# Reshaping a minibinder against a PTS EIIA domain

The target is a PTS EIIA type-2 domain-containing protein from Bacillota. Its binding site spans helices and neighbouring loops, mixing hydrophobic, polar and charged side chains.

Target sequence: MNDTLICDELCELDLDVRSTDEFFEVMSKKAKDLGYVTEQFLSAIKKREQDYPTALPVKPYPVAIPHSDPINIVKQFIAPVRLKNAISWCEMANNDSILSVQIVFLLGFKREEGHVEILQLLLQNFQNEDTMESLLKAATKEEFLEIVKQMEGL

Starting binder, 66 residues: SEFEKMKKQMRDAIEEADLVTLYTVLVDYNTFLDEYGPDEITEEEKKELRELVKKMREAIEELEEQ

Co-folded model of the target and the binder:
């Protein structure tokens, strides 16, 4: 329970956005209002994602892991989000490839606090197809959060 | 150098052929590009990294099809 970065108050189920820009606008406002990020987070995360896209072609469906420069993070967090509808998201390290993303983990890490291990654990859980299918099938935010919180090692 | 460390990580990930390792190194590559920027490495170094990324992506695609 202690040290979990899964952020209940930044979790969204069936968030109705139509683009990555809109996703960042909505989530950055929430994160700023709740004290997780600085005023500059929105412009930083938009530019970072444009320069270095974060969608991963994992099975059974792609997942995005947008993250920003640590300087804009006030409190660390993992914000698990299911979008109402999948949206176009550029593939990591392959800017010519567009993936259809419905599950997003918005990450707010400070570099010096061991975030590499947490990221590795998250990526390991993405390999569990049953878990990932359950995320899409969750009927409530509480169920969705519970699945995320039960991910091994998180 | 950080460039040589990045190359070694990418080559090792390709040889190991493990999905989590390959994805982890792709994320490390994005961090490397953000910290050092394209203008801080030579065109030949950029080409080497792009070729390694292509090999990493080919490895990922092959593993995902299994």
């Amino acid at each position: 329970m202690n040290d979990t970065l899964i952020c209940d108050e930044l979790c969204e189920l069936d968030l109705d956005v139509r683009s990555t820009d809109e996703f960042f606008e909505v989530m950055s406002k929430k994160a700023k209002d709740l004290g997780y990020v600085t005023e500059q987070f929105l412009s930083a995360i938009k530019k970072r994602e444009q320069d270095y896209p974060t969608a991963l072609p994992v099975k059974p469906y792609p997942v995005a892991i947008p993250h920003s420069d640590p300087i804009n993070i006030v409190k660390q967090f993992i914000a698990p989000v299911r979008l109402k509808n999948a949206i176009s998201w550029c593939e990591m390290a392959n800017n010519d490839s567009i993936l259809s993303v419905q599950i997003v983990f918005l990450l707010g890490f400070k570099r010096e606090e061991g975030h590499v291990e947490i990221l590795q654990l998250l990526l390991q859980n993405f390999q569990n197809e049953d878990t990932m299918e359950s995320l899409l099938k969750a009927a409530t935010k509480e169920e969705f959060l519970e699945i995320v919180k039960q991910m091994e090692g998180l | 150098s950080e460039f040589e460390k990045m190359k070694k990580q990418m080559r090792d990930a390709i040889e190991e052929a493990d999905l989590v390792t390959l994805y982890t190194v792709l994320v490390d590559y994005n961090t490397f590009l953000d910290e050092y920027g394209p203008d801080e490495i030579t065109e030949e170094e950029k080409k080497e990294l792009r070729e390694l990324v292509k090999k990493m992506r080919e490895a990922i695609e092959e593993l995902e099809e299994q």

The binder's second helix lies across target Leu56, Met92 and Leu123 and reaches Arg48 and Tyr52, while its third helix meets target Lys59 and the loop from Glu91 to Asn94. All structures and outcomes here are computed rather than measured. Each candidate is made from, and compared with, the best design so far.

## Leucine 26 to serine, tyrosine 29 to asparagine, asparagine 30 to methionine

Should this candidate be considered a downgrade from the starting design?

Yes, a predicted downgrade. Originally, binder Tyr29 rests on target Ala93, and binder Asn30 hydrogen bonds to the target's Pro53 backbone. Binder Leu26 hardly makes contact. The candidate cannot be placed reliably, so its contacts are unknown.

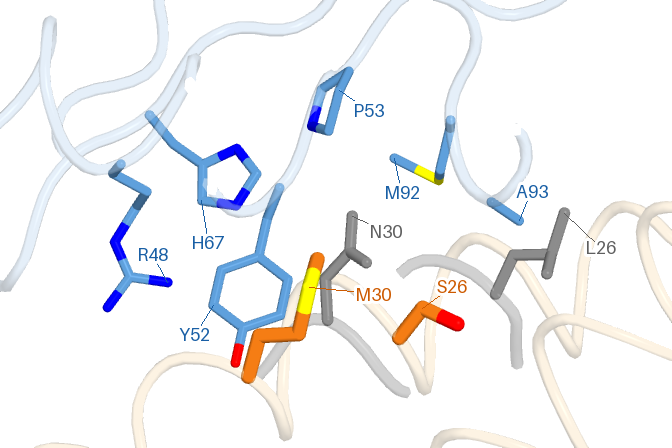
Leucine 26 to serine and asparagine 30 to methionine near target Tyr52, Pro53 and Met92, with old side chains gray, new ones orange and target residues blue. Dashes in these pictures mark polar contacts in a single prediction; the description keeps to bonds found in a majority of the models.

## Tyrosine 29 to phenylalanine, glutamate 35 to lysine, arginine 57 to proline

What is the predicted effect on binding?

Negative. Binder Glu35 and Arg57 originally form salt bridges with target Arg111 and Glu91, respectively. No dependable arrangement emerges for the candidate. Reversing a charge or putting proline in a helix could each be responsible.

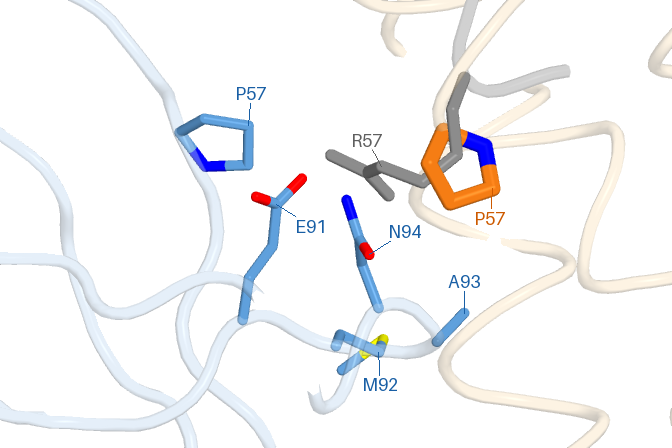
Arginine 57 to proline beside target Glu91, Met92 and Asn94.

## Valine 53 to methionine, arginine 57 to lysine, glutamate 64 to isoleucine

How do these replacements change binding?

They are predicted to erode it. Beforehand, binder Val53 grazes target Ala93, and binder Glu64 lies against target Lys59. Lysine keeps the charge of binder Arg57 but may not reproduce its hydrogen bond to the target's Met92 backbone. With the candidate's placement uncertain, the cause stays open.

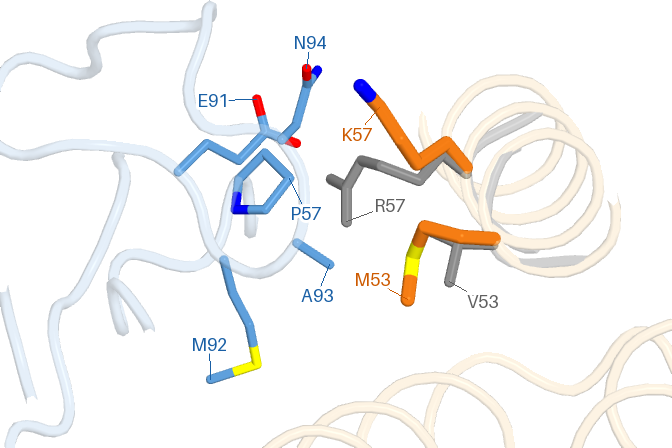
Arginine 57 to lysine and valine 53 to methionine, overlaid on the earlier pose near target Glu91 and Ala93.

## Aspartate 34 to glutamate

Is glutamate here a downgrade from the best design so far?

No, essentially a lateral move in the prediction. Either acid forms a salt bridge with target Arg48, touches Tyr52 and sits near the like-charged Asp69. The extra length apparently leaves that balance intact, and aspartate stays.

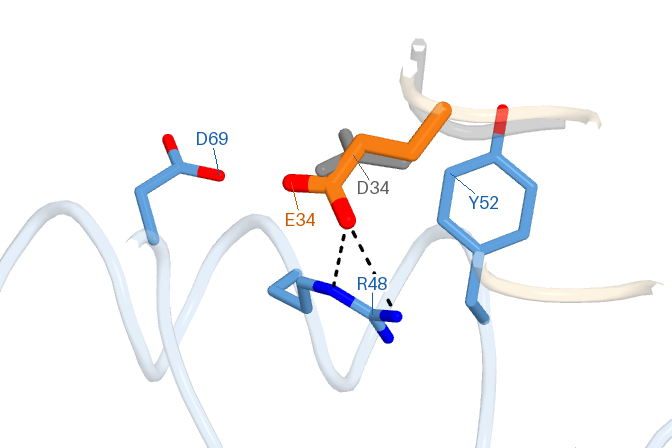
Aspartate 34 to glutamate among target Arg48, Tyr52 and Asp69.

## Tyrosine 29 to glutamate

What effect on binding is expected?

Negative. The tyrosine rests on target Ala93, whereas glutamate finds no lasting partner, plausibly because a charged group is poor cover for a methyl group. Some contacts with target Tyr52 and Lys59 also disappear.

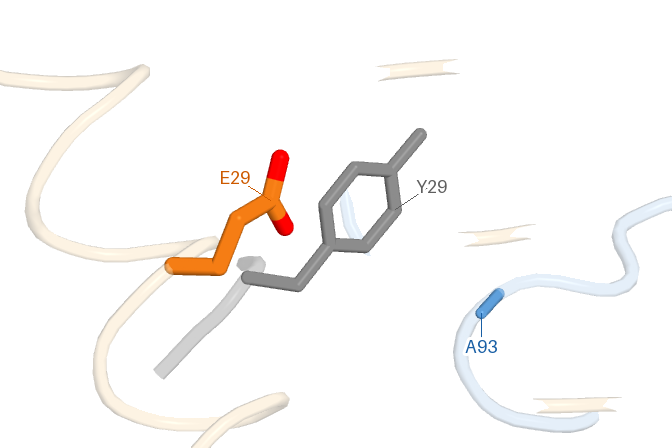
Tyrosine 29 to glutamate beside target Ala93.

## Leucine 33 to methionine

How does methionine here change binding?

It boosts predicted binding and is carried forward. Both residues lie against target Tyr52 and hydrogen bond to it through their backbone. The unbranched methionine may let the helix settle better, since binder Asp34 gains a backbone hydrogen bond to target Tyr52, and binder Arg57 gains a hydrogen bond to target Asn94.

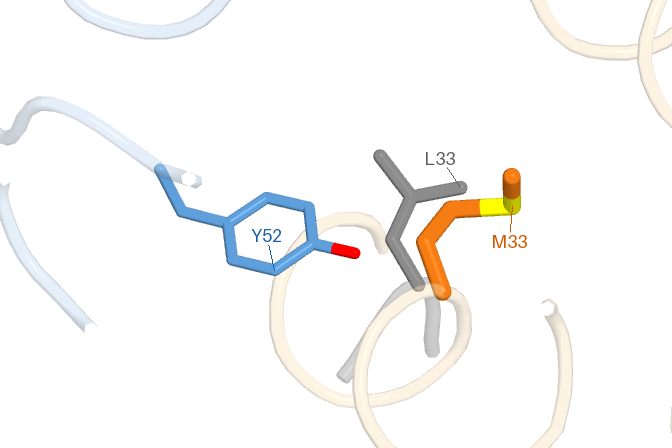
Leucine 33 to methionine beside target Tyr52.

## Tyrosine 23 to arginine

Should this replacement count as a downgrade?

Yes, a computed downgrade. The tyrosine ring nestles against target Leu56, Pro57, Val58 and Leu123, which arginine only brushes. A flexible, charged chain seems a poor match for this hydrophobic patch.

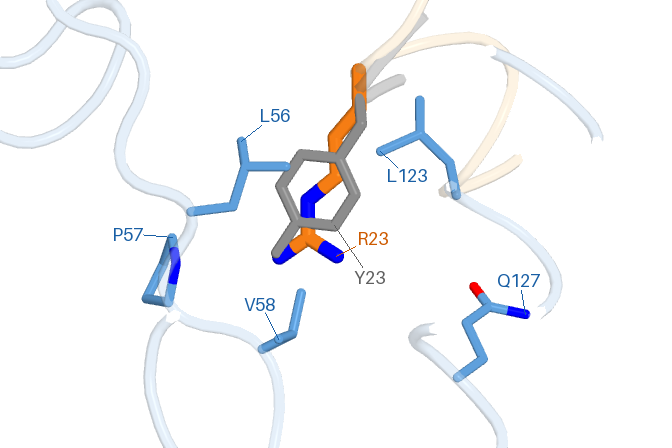
Tyrosine 23 to arginine near target Leu56, Pro57, Val58 and Leu123.

## Arginine 57 to methionine

What is the modelled effect on binding?

Negative. Methionine keeps the contact with target Ala93 but loses arginine's packing and hydrogen bond with target Asn94. This loop appears to reward a polar tip as well as length.

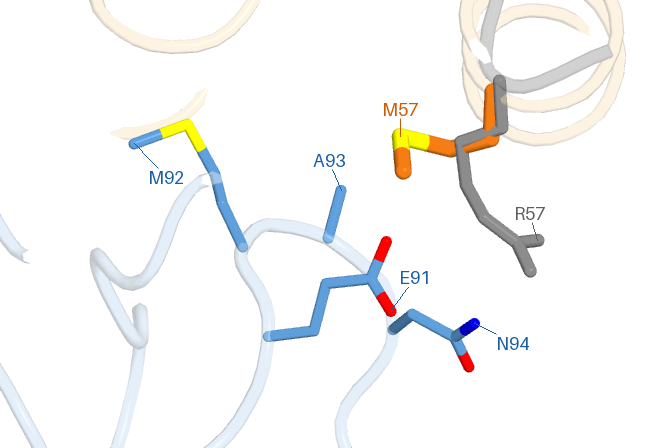
Arginine 57 to methionine near target Ala93 and Asn94.

## Tyrosine 23 to leucine, threonine 24 to serine, arginine 57 to glutamate

Briefly, what do these replacements do to binding?

They severely erode predicted binding. The candidate removes the ring from the hydrophobic patch, trims the side chain touching target Gln120 and reverses a charge facing the target's Glu91 loop. It has no trustworthy placement, and the blame cannot be divided.

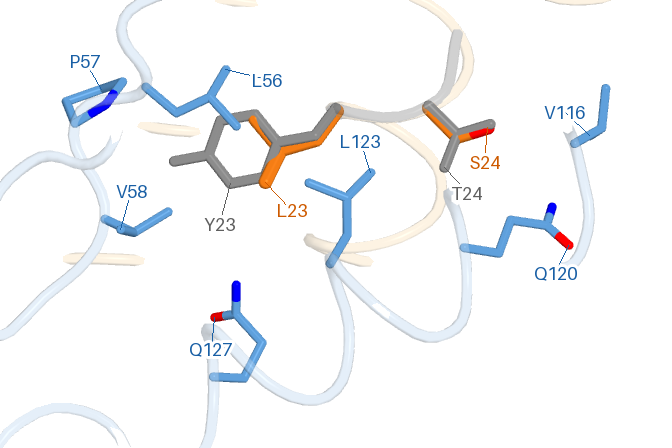
Tyrosine 23 to leucine and threonine 24 to serine, overlaid on the earlier pose near target Pro57, Gln120 and Leu123.

## Valine 20 to serine, valine 27 to leucine, aspartate 34 to isoleucine

Is this candidate a downgrade from the best design so far?

Yes, a large predicted downgrade. Binder Ser20 keeps valine's partners, and binder Leu27 adds contacts with target Ile65 and His67. Binder Ile34 loses the salt bridge to target Arg48 and the backbone hydrogen bond to target Tyr52. Those losses may outweigh the added packing, though no replacement is isolated.

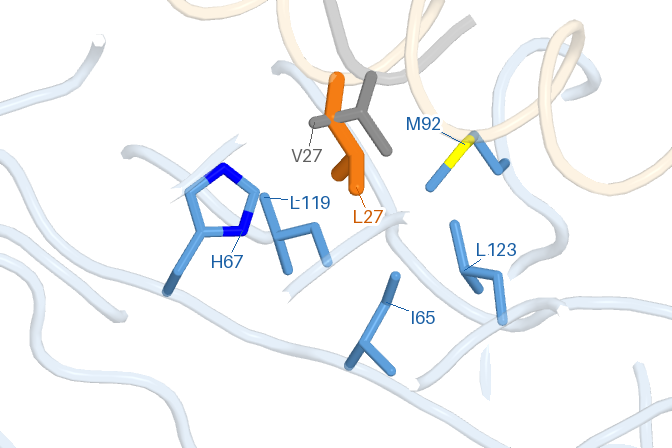
Valine 27 to leucine among target Ile65, His67, Met92 and Leu119.

## Valine 20 to glutamate, leucine 26 to tyrosine, threonine 31 to glutamate

What is the computed effect on binding?

Neutral, so none is kept. Binder Glu20, Tyr26 and Glu31 hydrogen bond to target Gln124, Glu91 and His67, respectively, and Glu31 also forms a salt bridge with target Arg48. However, binder positions 20 and 23 lose contact with target Leu123, which may cancel the polar gains.

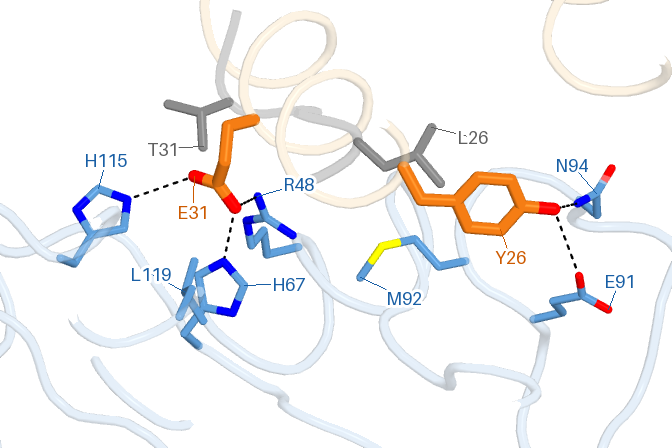
Leucine 26 to tyrosine and threonine 31 to glutamate near target Arg48, His67 and Glu91.

## Tyrosine 23 to alanine

How does alanine here change binding?

It sharply erodes predicted binding. A methyl group cannot span target Leu56, Pro57, Val58 and Leu123 as the ring does, and no convincing complex emerges. So large a loss from one replacement suggests that this position anchors the binder.

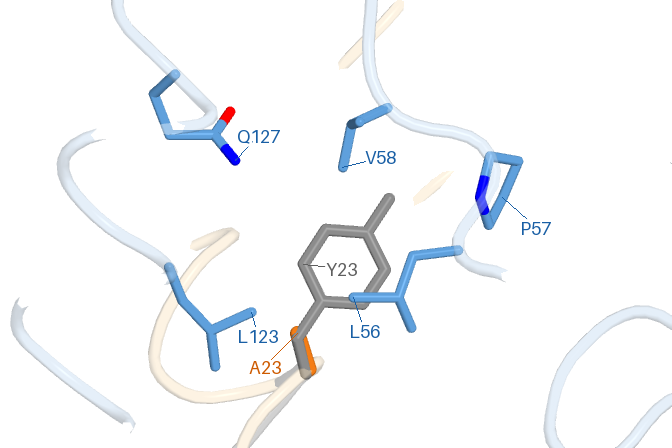
Tyrosine 23 to alanine, overlaid on the earlier pose near target Leu56, Pro57 and Leu123.

## Methionine 33 to glutamine

Should glutamine here be considered a downgrade?

No, it is modelled as a lateral move, and methionine stays. Glutamine preserves both the packing and the backbone hydrogen bond with target Tyr52. A slender, flexible shape may matter more here than hydrophobicity.

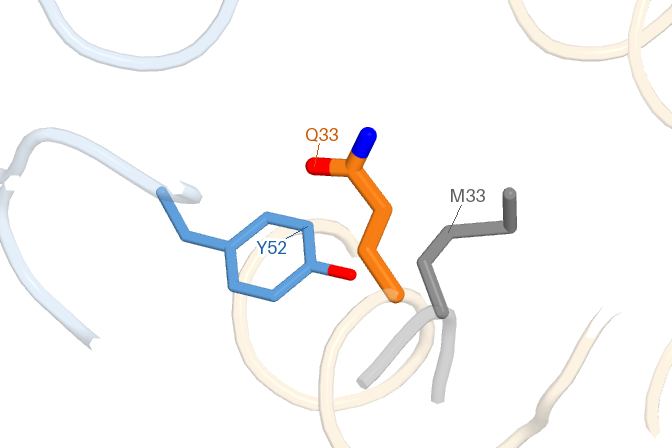
Methionine 33 to glutamine beside target Tyr52.

## Methionine 33 to tyrosine

What verdict describes the predicted effect on binding?

Negative. The new ring only skims target Tyr52, and binder positions 33 and 34 both lose their backbone hydrogen bonds to it. The added bulk probably hinders the helix's close approach.

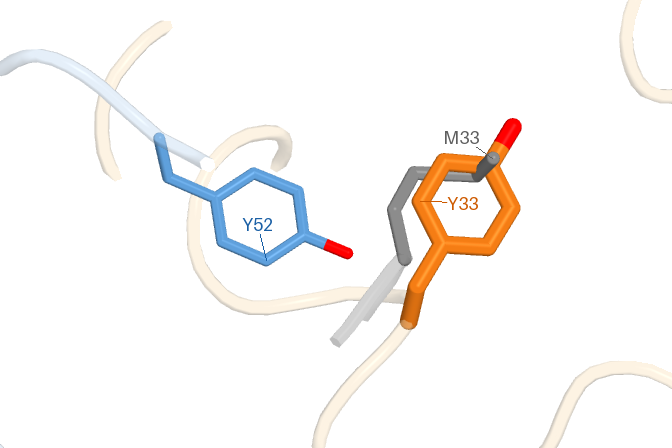
Methionine 33 to tyrosine beside target Tyr52.

## Arginine 57 to glutamate

How does this charge reversal change binding?

It greatly erodes computed binding. Like methionine, glutamate touches target Ala93 and loses Asn94. Its steeper cost may reflect repulsion from target Glu91, which binder Glu64 now also approaches. Some contacts with target Val58 and Tyr52 vanish too.

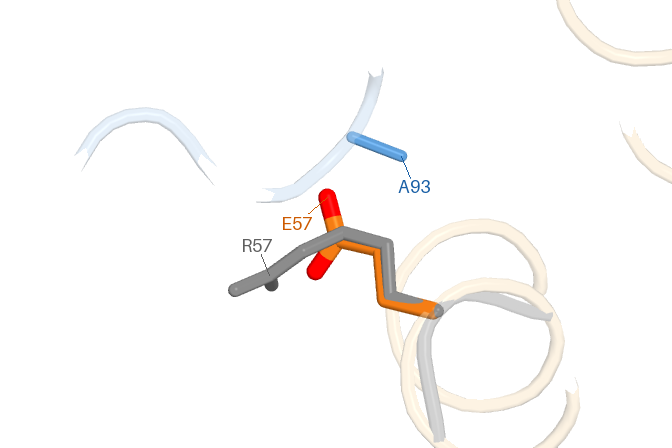
Arginine 57 to glutamate near target Ala93, with the old binder overlaid on the new pose.

## Aspartate 34 to tyrosine

Is tyrosine here a downgrade from the best design so far?

No, a predicted upgrade, and it is carried forward. Tyrosine gives up the salt bridge with target Arg48 but lies against Arg48, Tyr52 and Asp69, hydrogen bonding to the last. A broad ring with a hydroxyl seems to suit this mixed surface, and the earlier isoleucine offers neither feature.

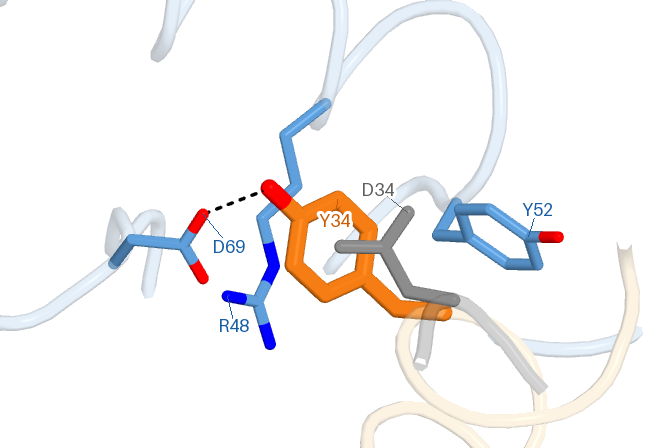
Aspartate 34 to tyrosine among target Arg48, Tyr52 and Asp69.

## Tyrosine 23 to phenylalanine, valine 27 to isoleucine, threonine 31 to aspartate

What is the expected effect on binding?

Positive, and all three are kept. Binder Phe23 retains a ring on the hydrophobic patch but loses a hydrogen bond to the target's Pro57 backbone. Binder Ile27 adds contacts with target Leu56 and Leu123. Where threonine hardly reaches, binder Asp31 forms a salt bridge with target Arg48 and hydrogen bonds to target His67 and His115. Fuller packing and charge pairing may both contribute.

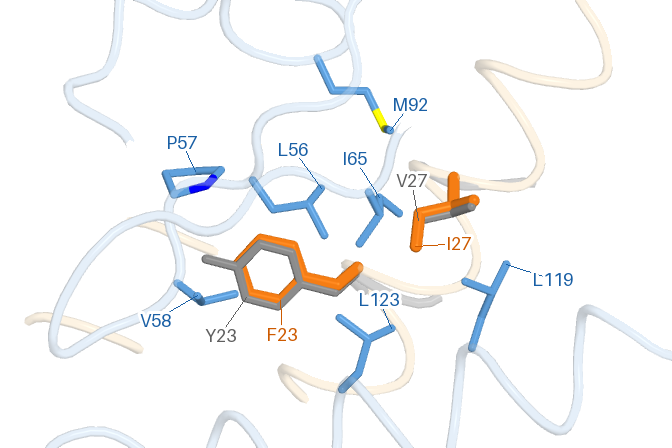
Tyrosine 23 to phenylalanine and valine 27 to isoleucine near target Leu56, Ile65, Met92 and Leu123.

## Valine 20 to threonine

How does threonine change binding?

It leaves predicted binding as is, so valine stays. Threonine still touches target Gln124 and exchanges contact with target Leu123 for a hydrogen bond to Gln127, apparently an even trade.

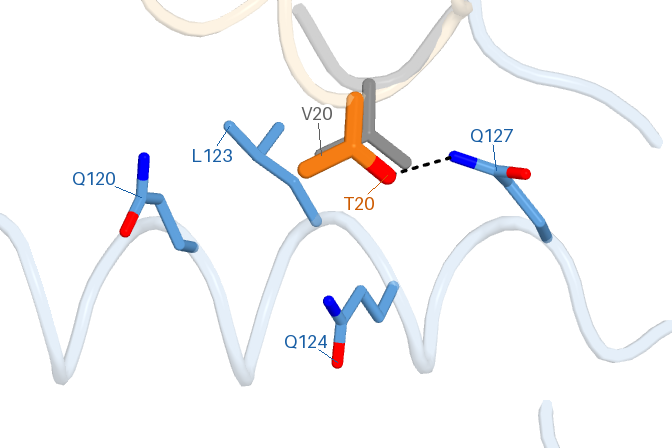
Valine 20 to threonine near target Leu123, Gln124 and Gln127.

## Glutamate 2 to isoleucine, threonine 24 to leucine, glutamate 64 to glutamine

Should this candidate be considered a downgrade?

No, a predicted upgrade, and all three are kept. Binder Leu24 extends threonine's contact with target Gln120 to the hydrophobic Leu119 and Leu123. Binder Gln64 stays against target Lys59 and adds a hydrogen bond to the target's Pro57 backbone. Binder position 2 makes no consistent contact either way. The new contacts plausibly help, but their shares are unknown.

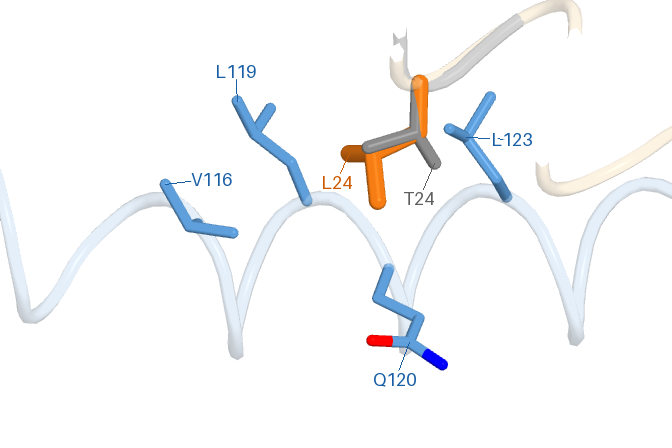
Threonine 24 to leucine near target Leu119, Gln120 and Leu123.

## What this target wants from a binder

That last candidate is the best overall, with far better predicted binding than the starting design.

Final sequence: SIFEKMKKQMRDAIEEADLVTLFLVLIDYNDFMYEYGPDEITEEEKKELRELVKKMREAIEELQEQ

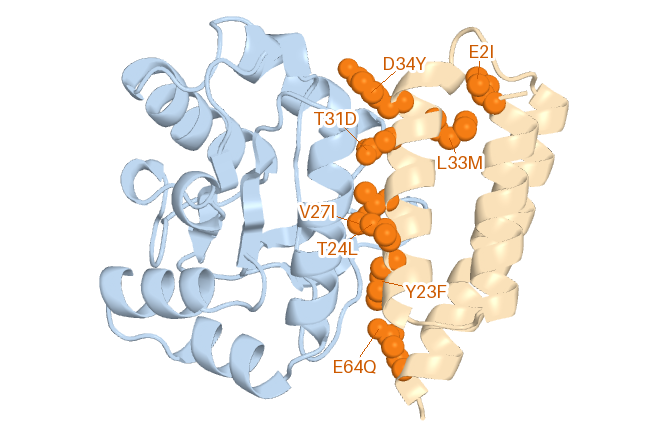
The final complex, with the target pale blue, the binder pale orange and side chains that differ from the start as orange spheres.

The predictions favor a hydrophobic face on the binder's second helix, anchored by an aromatic ring at position 23 against target Leu56, Pro57, Val58 and Leu123. Binder Leu24 and Ile27 extend that face over target Leu119, Ile65 and Met92, although both arrive alongside other replacements.

Farther along, they favor binder Tyr29 over target Ala93, a slender methionine or glutamine at position 33 beside target Tyr52, and binder Tyr34 reaching target Asp69. The best design also pairs binder Asp31 with target Arg48 and His67, and uses binder Asn30 and Gln64 to hydrogen bond to the target's loop backbone, though none of these is tested alone. At binder position 57, arginine is preferred for the loop around target Asn94.

The predictions argue against removing the ring at binder position 23, placing a bulky ring at 33, or putting an acid at 29 or especially 57. Extra polar contacts bring no clear predicted gain when they come at the expense of packing against target Leu123.